Target, the putative regulatory protein HXX08_05620 of a Chloroflexota bacterium (possibly one domain of the protein): MKTSAGNEPQEGEINQPALYRNTPRLPDPEFVSVGFGGQVAMNRVLALLTPDTAPVRRLLHDARDKGLLIDATYGRKTRAVLVLDTGHVLAAALTPDTITGRYQQKQSR

Starting nanobody, numbered sequentially along its chain: DVQLVESGGGLVQPGGSLRLSCAASESTFSDYPMAWYRQGPGEQRELVAVITISGFGLYADSVKGRFTISRDNAKNMVYLLMSNLRPEDTAVYYCNRLHSDPWGQGTQVTVSS

The site combined a target loop running from Gln16 to Leu26, hydrophobic strand residues including Leu46 and Val83, a helix bearing Leu59 and Lys66, and the turn at Asp85. Nothing was synthesized or tested: all structures and binding effects are predictions. Each step mutated the parent, meaning the best design up to then.

Step 1 was G55Q+Y59V, in CDR2. Gly55 had no steady contact, while Tyr59 lay against target Gln16 and formed backbone hydrogen bonds with Pro17 and Leu19. The result was predicted to be a tighter binder and became the parent. Val59 kept those contacts, and Gln55 grazed target residues 8 to 10. The pose shifted, with binder Ile69 replacing Gly65 as a backbone partner of Gln16. Valine favors extended backbones and may have suited the strand-like pairing, though neither mutation was tried alone.

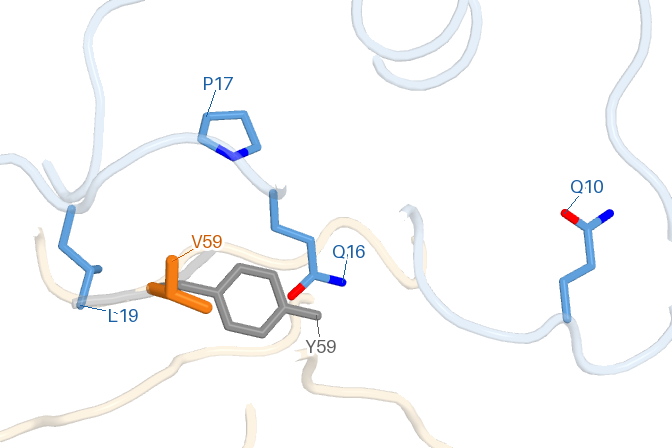
Y59V with target Gln16, Pro17 and Leu19; close-ups show old side chains in gray, new ones in orange and target residues in blue. Only one of the repeated predictions is pictured each time, with dashes for its possible hydrogen bonds; the text counts only contacts that most of the models share.

Step 2 was D31N+I53V+S54V. Asp31 had no steady partner, Ile53 touched target Leu68 and made a backbone hydrogen bond to Lys66, and Ser54 skimmed the helix. The variant was predicted to keep about the same affinity, and the parent stayed. Asn31 remained free, Val53 kept only Leu68, and Val54 leaned on target Asp62 and Lys66. Added packing may have offset the lost bond.

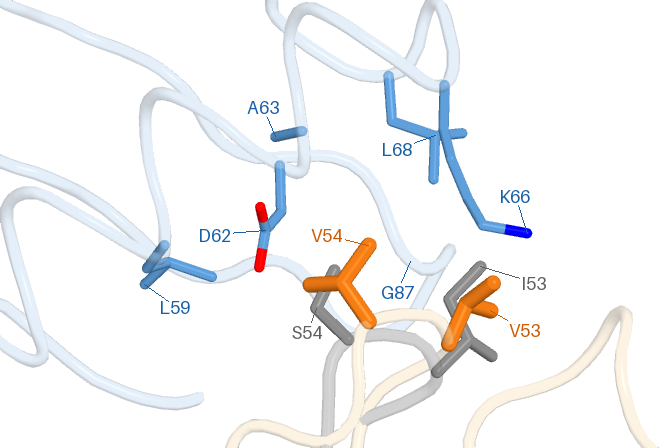
S54V and I53V with target Asp62, Lys66 and Leu68.

Step 3 was V50A+G57T+L58F. Val50 rested on target Leu19, Gly57 brushed Gln16 and Pro17, and Leu58 sat among Pro17, Leu19, Leu46, Ala47 and Val83. Modelled association deteriorated sharply, and no reliable pose emerged. A rigid ring may have crowded that hydrophobic pocket while alanine withdrew support from Leu19.

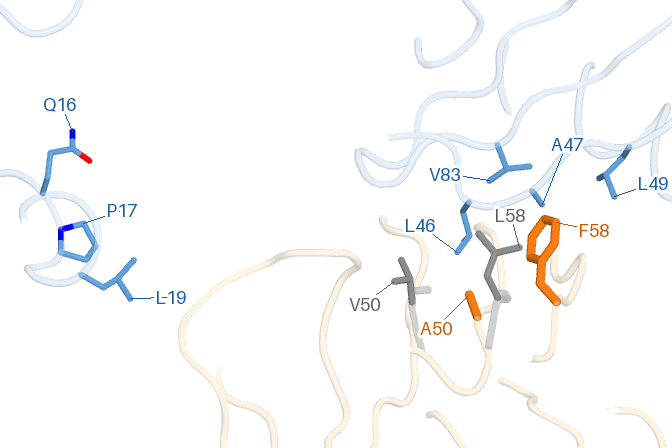
L58F and V50A with target Leu19, Leu46, Ala47 and Val83.

Step 4, S54E+G57N+L58M, changed the serine by the target helix, the glycine by Pro17 and the pocket leucine. Predicted binding strength fell far below the parent's, with no dependable placement. Methionine is hydrophobic but lacks leucine's branched shape, and glutamate may have been repelled by target Asp62.

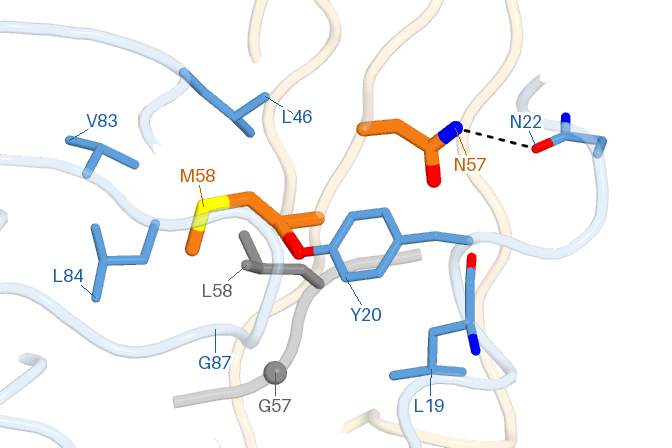
L58M and G57N with target Leu19, Leu46 and Val83.

Step 5 was L58F+V59T+L98W. Leu58 occupied the pocket, Val59 paired with the target loop, and Leu98 in CDR3 contacted target Leu46 and Asp85. The model gave a much looser binder that it could not position confidently. Two larger aromatics, both replacing neighbors of target Leu46, plausibly lacked room.

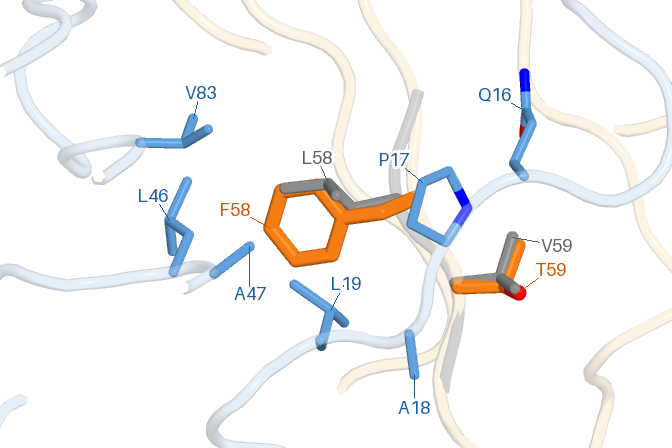
L58F and V59T, laid onto the parent's pose, with target Pro17, Leu19 and Leu46.

Step 6, G57L+L58V, replaced the glycine near target Gln16 and the leucine reaching Val83. The variant was predicted to lose much of its affinity and had no settled pose. Valine may have underfilled the pocket, or position 57 may have needed glycine's flexibility; position 57 had not been changed without 58.

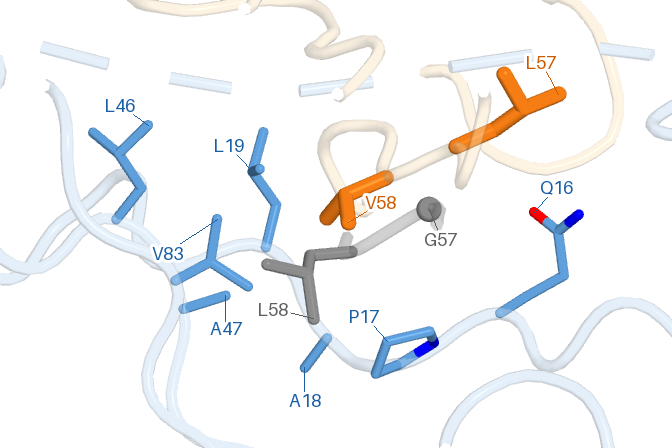
L58V and G57L with target Pro17, Leu19 and Val83.

Step 7 was F56Y+L58I+L98I. Phe56 lay on target Pro17, Leu49, Pro55, Val56 and Leu59, and both leucines touched Leu46. Association deteriorated in the prediction. Tyr56 and Ile98 retained their partners, but Ile58 no longer reached Leu46, and binder residues 37, 47 and 50 lost contacts with the target loop. Isoleucine branches closer to the backbone, so pocket shape may have mattered as well as hydrophobicity.

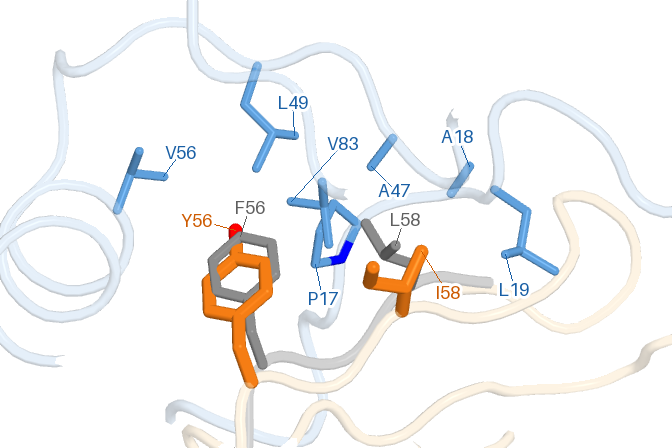
L58I and F56Y with target Pro17, Ala47, Leu49 and Val83.

Step 8 was T52S+V59F. Thr52 lightly touched target Leu59 and Val83, and Val59 ran alongside Gln16. Computed binding strength was much lower, without a trustworthy pose. The similarly bulky Tyr59 had fitted in the starting design, so ring size alone was an unlikely cause. Losing threonine's methyl group may have unsettled CDR2.

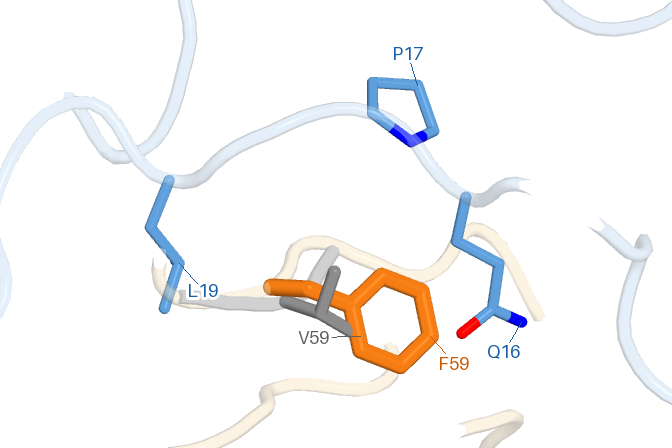
V59F, laid onto the parent's pose, with target Gln16, Pro17 and Leu19.

Step 9 was P33K+S54G+L98M. Pro33 in CDR1 just reached the target's Asp85 turn, Ser54 skimmed the helix, and Leu98 met Leu46 and Asp85. This was predicted to be a far looser binder, and its placement was uncertain. Any attraction between lysine and Asp85 did not rescue it; three more flexible residues may have left the loops poorly organized.

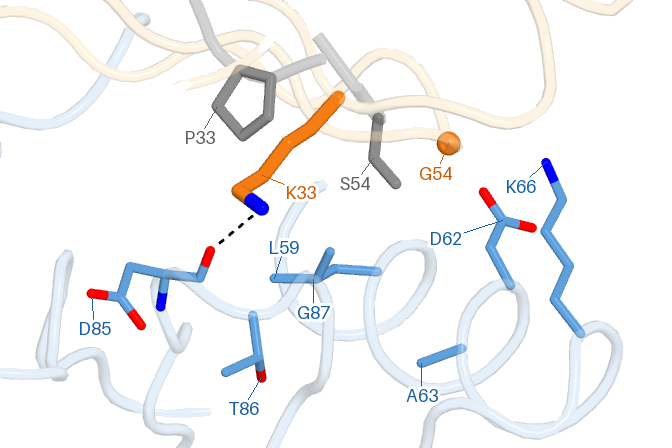
P33K and S54G with target Lys66, Asp85 and Gly87.

Step 10, P33G+L58N, replaced the proline beside target Thr86 and the leucine in the pocket. The variant lost heavily in predicted affinity and found no convincing pose. Asparagine is about leucine's size, but burying its amide among nonpolar groups would probably cost hydrogen bonds to water.

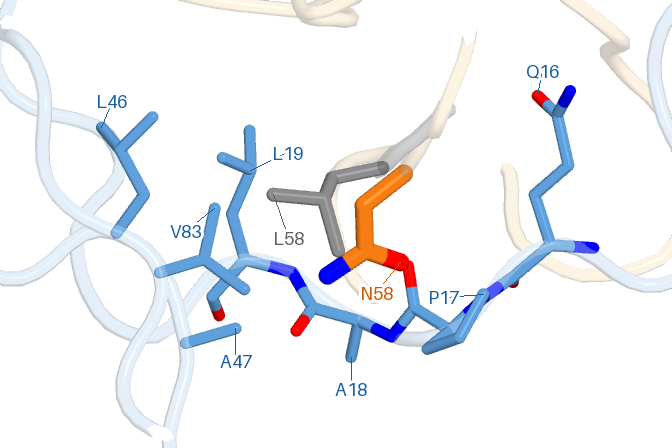
L58N, laid onto the parent's pose, with target Leu19, Leu46 and Val83.

Step 11 was Q55Y+V59R. Gln55 grazed target residues 8 to 10, and Val59 held the backbone pairing with Pro17 and Leu19. Modelled association weakened. Yet Tyr55 settled against target Gln10, and Arg59 kept the pairing while adding a hydrogen bond to the Gln16 backbone. The contacts did not explain the decline.

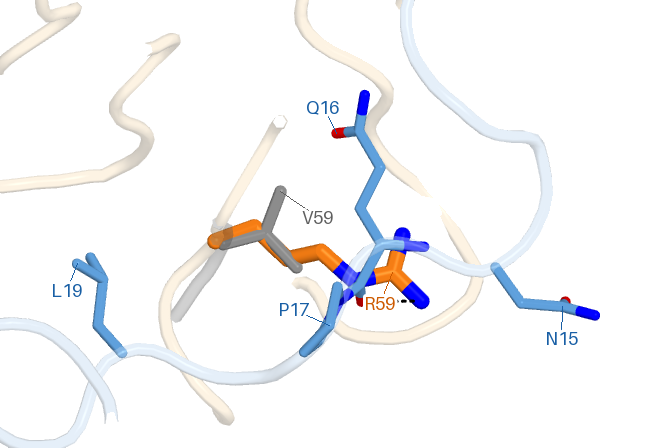
V59R with target Gln16, Pro17 and Leu19.

Step 12 was P33E+H99F. Pro33 bordered the target's Asp85 turn, while His99 touched Leu26 and hydrogen-bonded to Asp85. Predicted binding strength was far lower, and no firm pose was found. Asp85 would have lost a hydrogen-bond partner and gained a like-charged neighbor, either of which could have hurt.

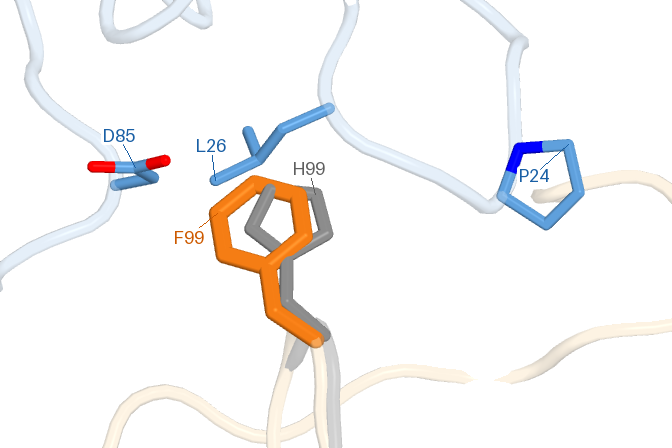
H99F, laid onto the parent's pose, with target Pro24, Leu26 and Asp85.

Step 13, T52Y+S54Y, replaced two small residues that lightly touched target Val83 and the helix, respectively. The prediction was for a much looser binder. Tyr52 nevertheless contacted target Leu59, Val83, Gly87 and Val89 and hydrogen-bonded to the backbone of Gly87 and His88, while Tyr54 met Lys66. These added contacts did not account for the loss, though the rings may have strained CDR2.

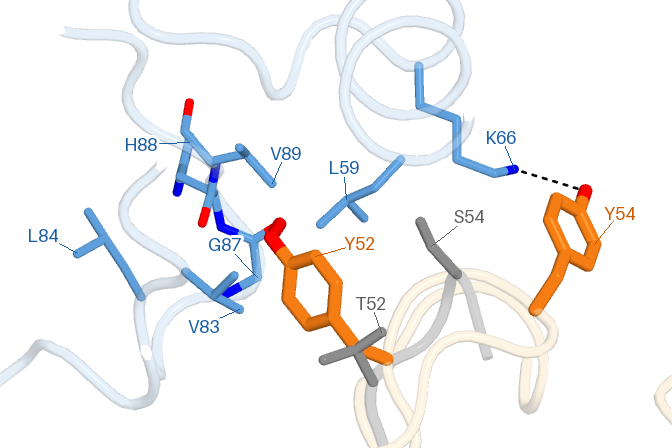
T52Y and S54Y with target Lys66, Val83, Gly87 and His88.

Step 14 was P33D+T52F+I53T. Pro33 and Thr52 brushed target Gly87 and Val83, respectively, and Ile53 engaged Lys66 and Leu68. The variant was expected to lose a great deal of affinity. Asp33 hardly touched the target, Thr53 hydrogen-bonded to Lys66, and Phe52 pressed on Leu46, Val83 and Gly87. Binder Val50, Leu58 and Leu98 each lost a hydrophobic contact, suggesting that the ring wedged the surfaces apart.

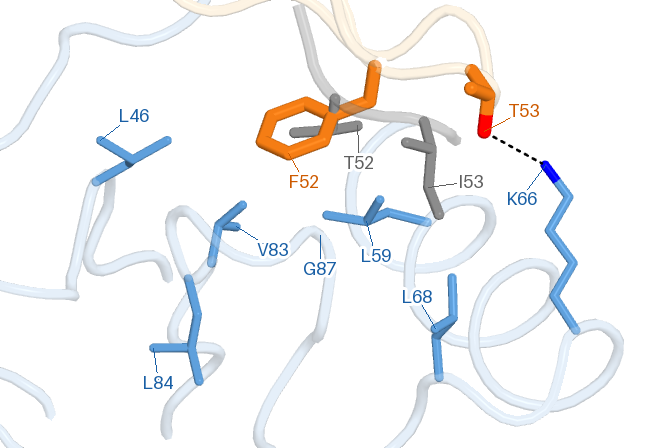
T52F and I53T with target Leu46, Lys66 and Val83.

Step 15 was P33T+S54V+Q55D. The old residues made only glancing contacts, with the target's Asp85 turn, helix and residues 8 to 10, respectively. Predicted association improved, and this variant became the parent. Thr33 hydrogen-bonded to the backbone of target Asp85, Val54 rested on Lys66, and Asp55 grazed Gln10 and Glu13. Binder Phe56 traded target Pro55 and Val56 for Val83. The new hydrogen bond may have helped, particularly as Val54 had brought no net gain in step 2, but it was not isolated.

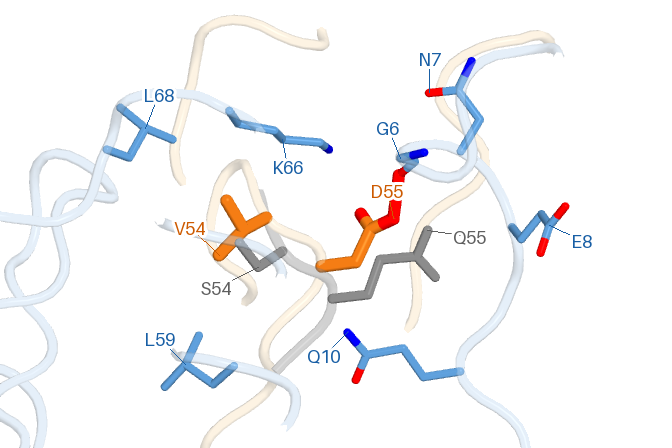
S54V and Q55D with target Gln10, Leu59 and Lys66.

Step 16 was V50L+L98P. Val50 supported target Leu19, and Leu98 contacted Leu46 and Asp85. Computed binding strength dropped far below the new parent's. The pose changed, with Leu50 and Pro98 both on Leu46 and their other contacts gone. The longer side chain at 50, or proline's constraint on CDR3, may have forced the move.

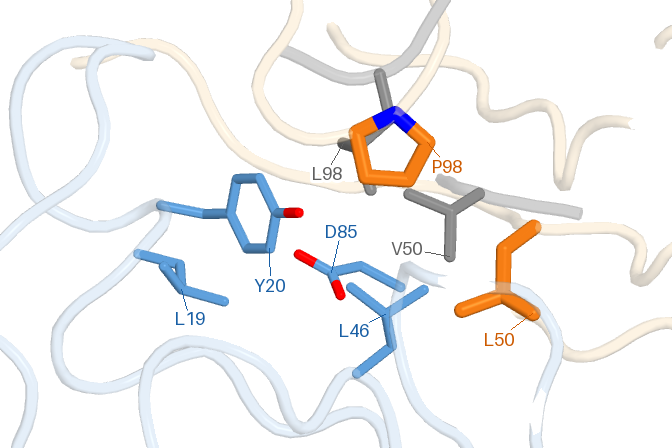
L98P and V50L with target Leu19, Leu46 and Asp85.

Step 17 was V54I+H99Y. Val54 touched target Lys66, and His99 by then touched only Leu26. The variant was predicted to be a tighter binder and took over as parent. Ile54 spread across target Leu59, Ala63 and Lys66, and Tyr99 covered Pro24, Arg25, Leu26 and Asp85. Each probably buried more surface at an edge of the site, though their shares were unknown.

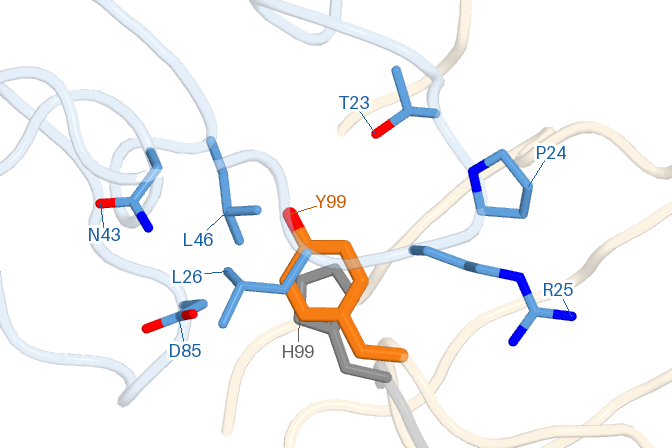
H99Y with target Pro24, Arg25, Leu26 and Asp85.

Step 18 was T52R+F56P+D101L. Thr52 skimmed target Leu46, Val83 and Gly87, Phe56 covered Pro17, Leu49, Leu59 and Val83, and Asp101 had no steady contact. The variant was predicted to lose affinity severely, and its pose was unresolved. It likely suffered from placing a long, charged side chain against a hydrophobic patch while removing the ring that covered it.

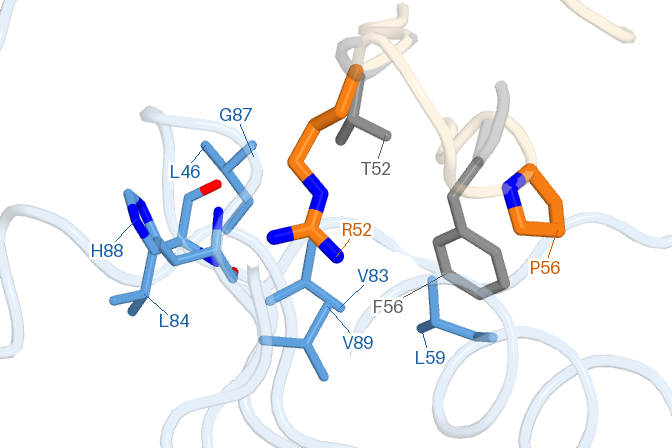
T52R and F56P, laid onto the parent's pose, with target Leu46, Leu59 and Val83.

Step 19 was T33A+L98D. Thr33 hydrogen-bonded to the backbone of target Asp85, and Leu98 lay on Leu46. Modelled association deteriorated greatly, leaving no credible pose. Alanine lacks the hydroxyl for that bond, and aspartate probably suited neither nonpolar Leu46 nor acidic Asp85.

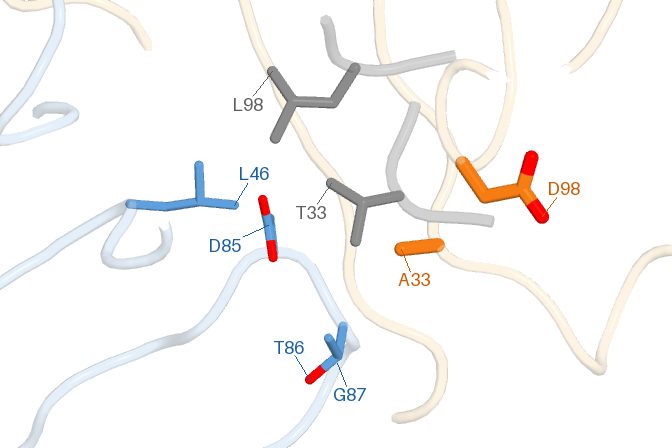
T33A and L98D with target Leu46 and Asp85.

The best design came from step 17 and carried P33T+S54I+G55D+Y59V+H99Y relative to the start. It had a confidently modelled interface and was predicted to bind far better than the starting nanobody.

Final sequence: DVQLVESGGGLVQPGGSLRLSCAASESTFSDYTMAWYRQGPGEQRELVAVITIIDFGLVADSVKGRFTISRDNAKNMVYLLMSNLRPEDTAVYYCNRLYSDPWGQGTQVTVSS

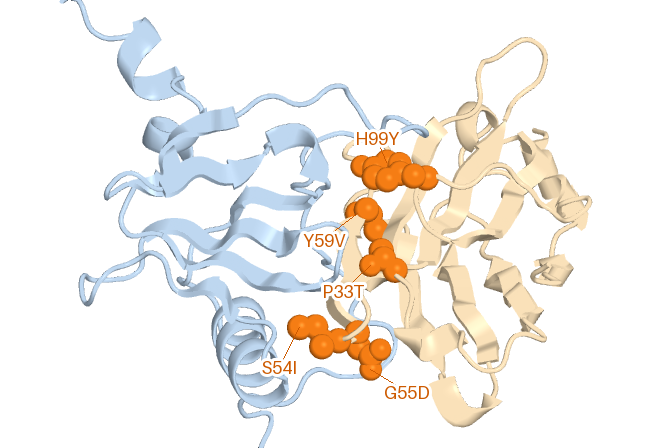
The final complex, with the target in pale blue, the binder in pale orange and side chains that differ from the start as orange spheres.

Overall, the predictions favored keeping the hydrophobic center and extending its edges. Binder Leu58 filled the pocket formed by target Pro17, Leu19, Leu46 and Ala47, flanked by Phe56 on target Leu49 and Leu59, Val50 on Leu19, and Leu98 on Leu46. Every variant that replaced one of these, or the small Thr52 or Gly57, fared worse, although always with other mutations present. Binder position 59 paired with the target loop through its backbone, and valine was the favored side chain there. Framework Tyr37 and Leu47 supported the same loop.

At the edges, the predictions favored a small hydroxyl at binder position 33 for the target's Asp85 backbone, branched hydrophobics at 53 and 54 for Leu68 and the helix, and tyrosine at 99 over Pro24 to Leu26. They disfavored bulk at 52, reshaped or polar side chains at 58, and acidic residues facing Asp85. Extra contacts were no sure guide, especially when they came at the expense of the central packing.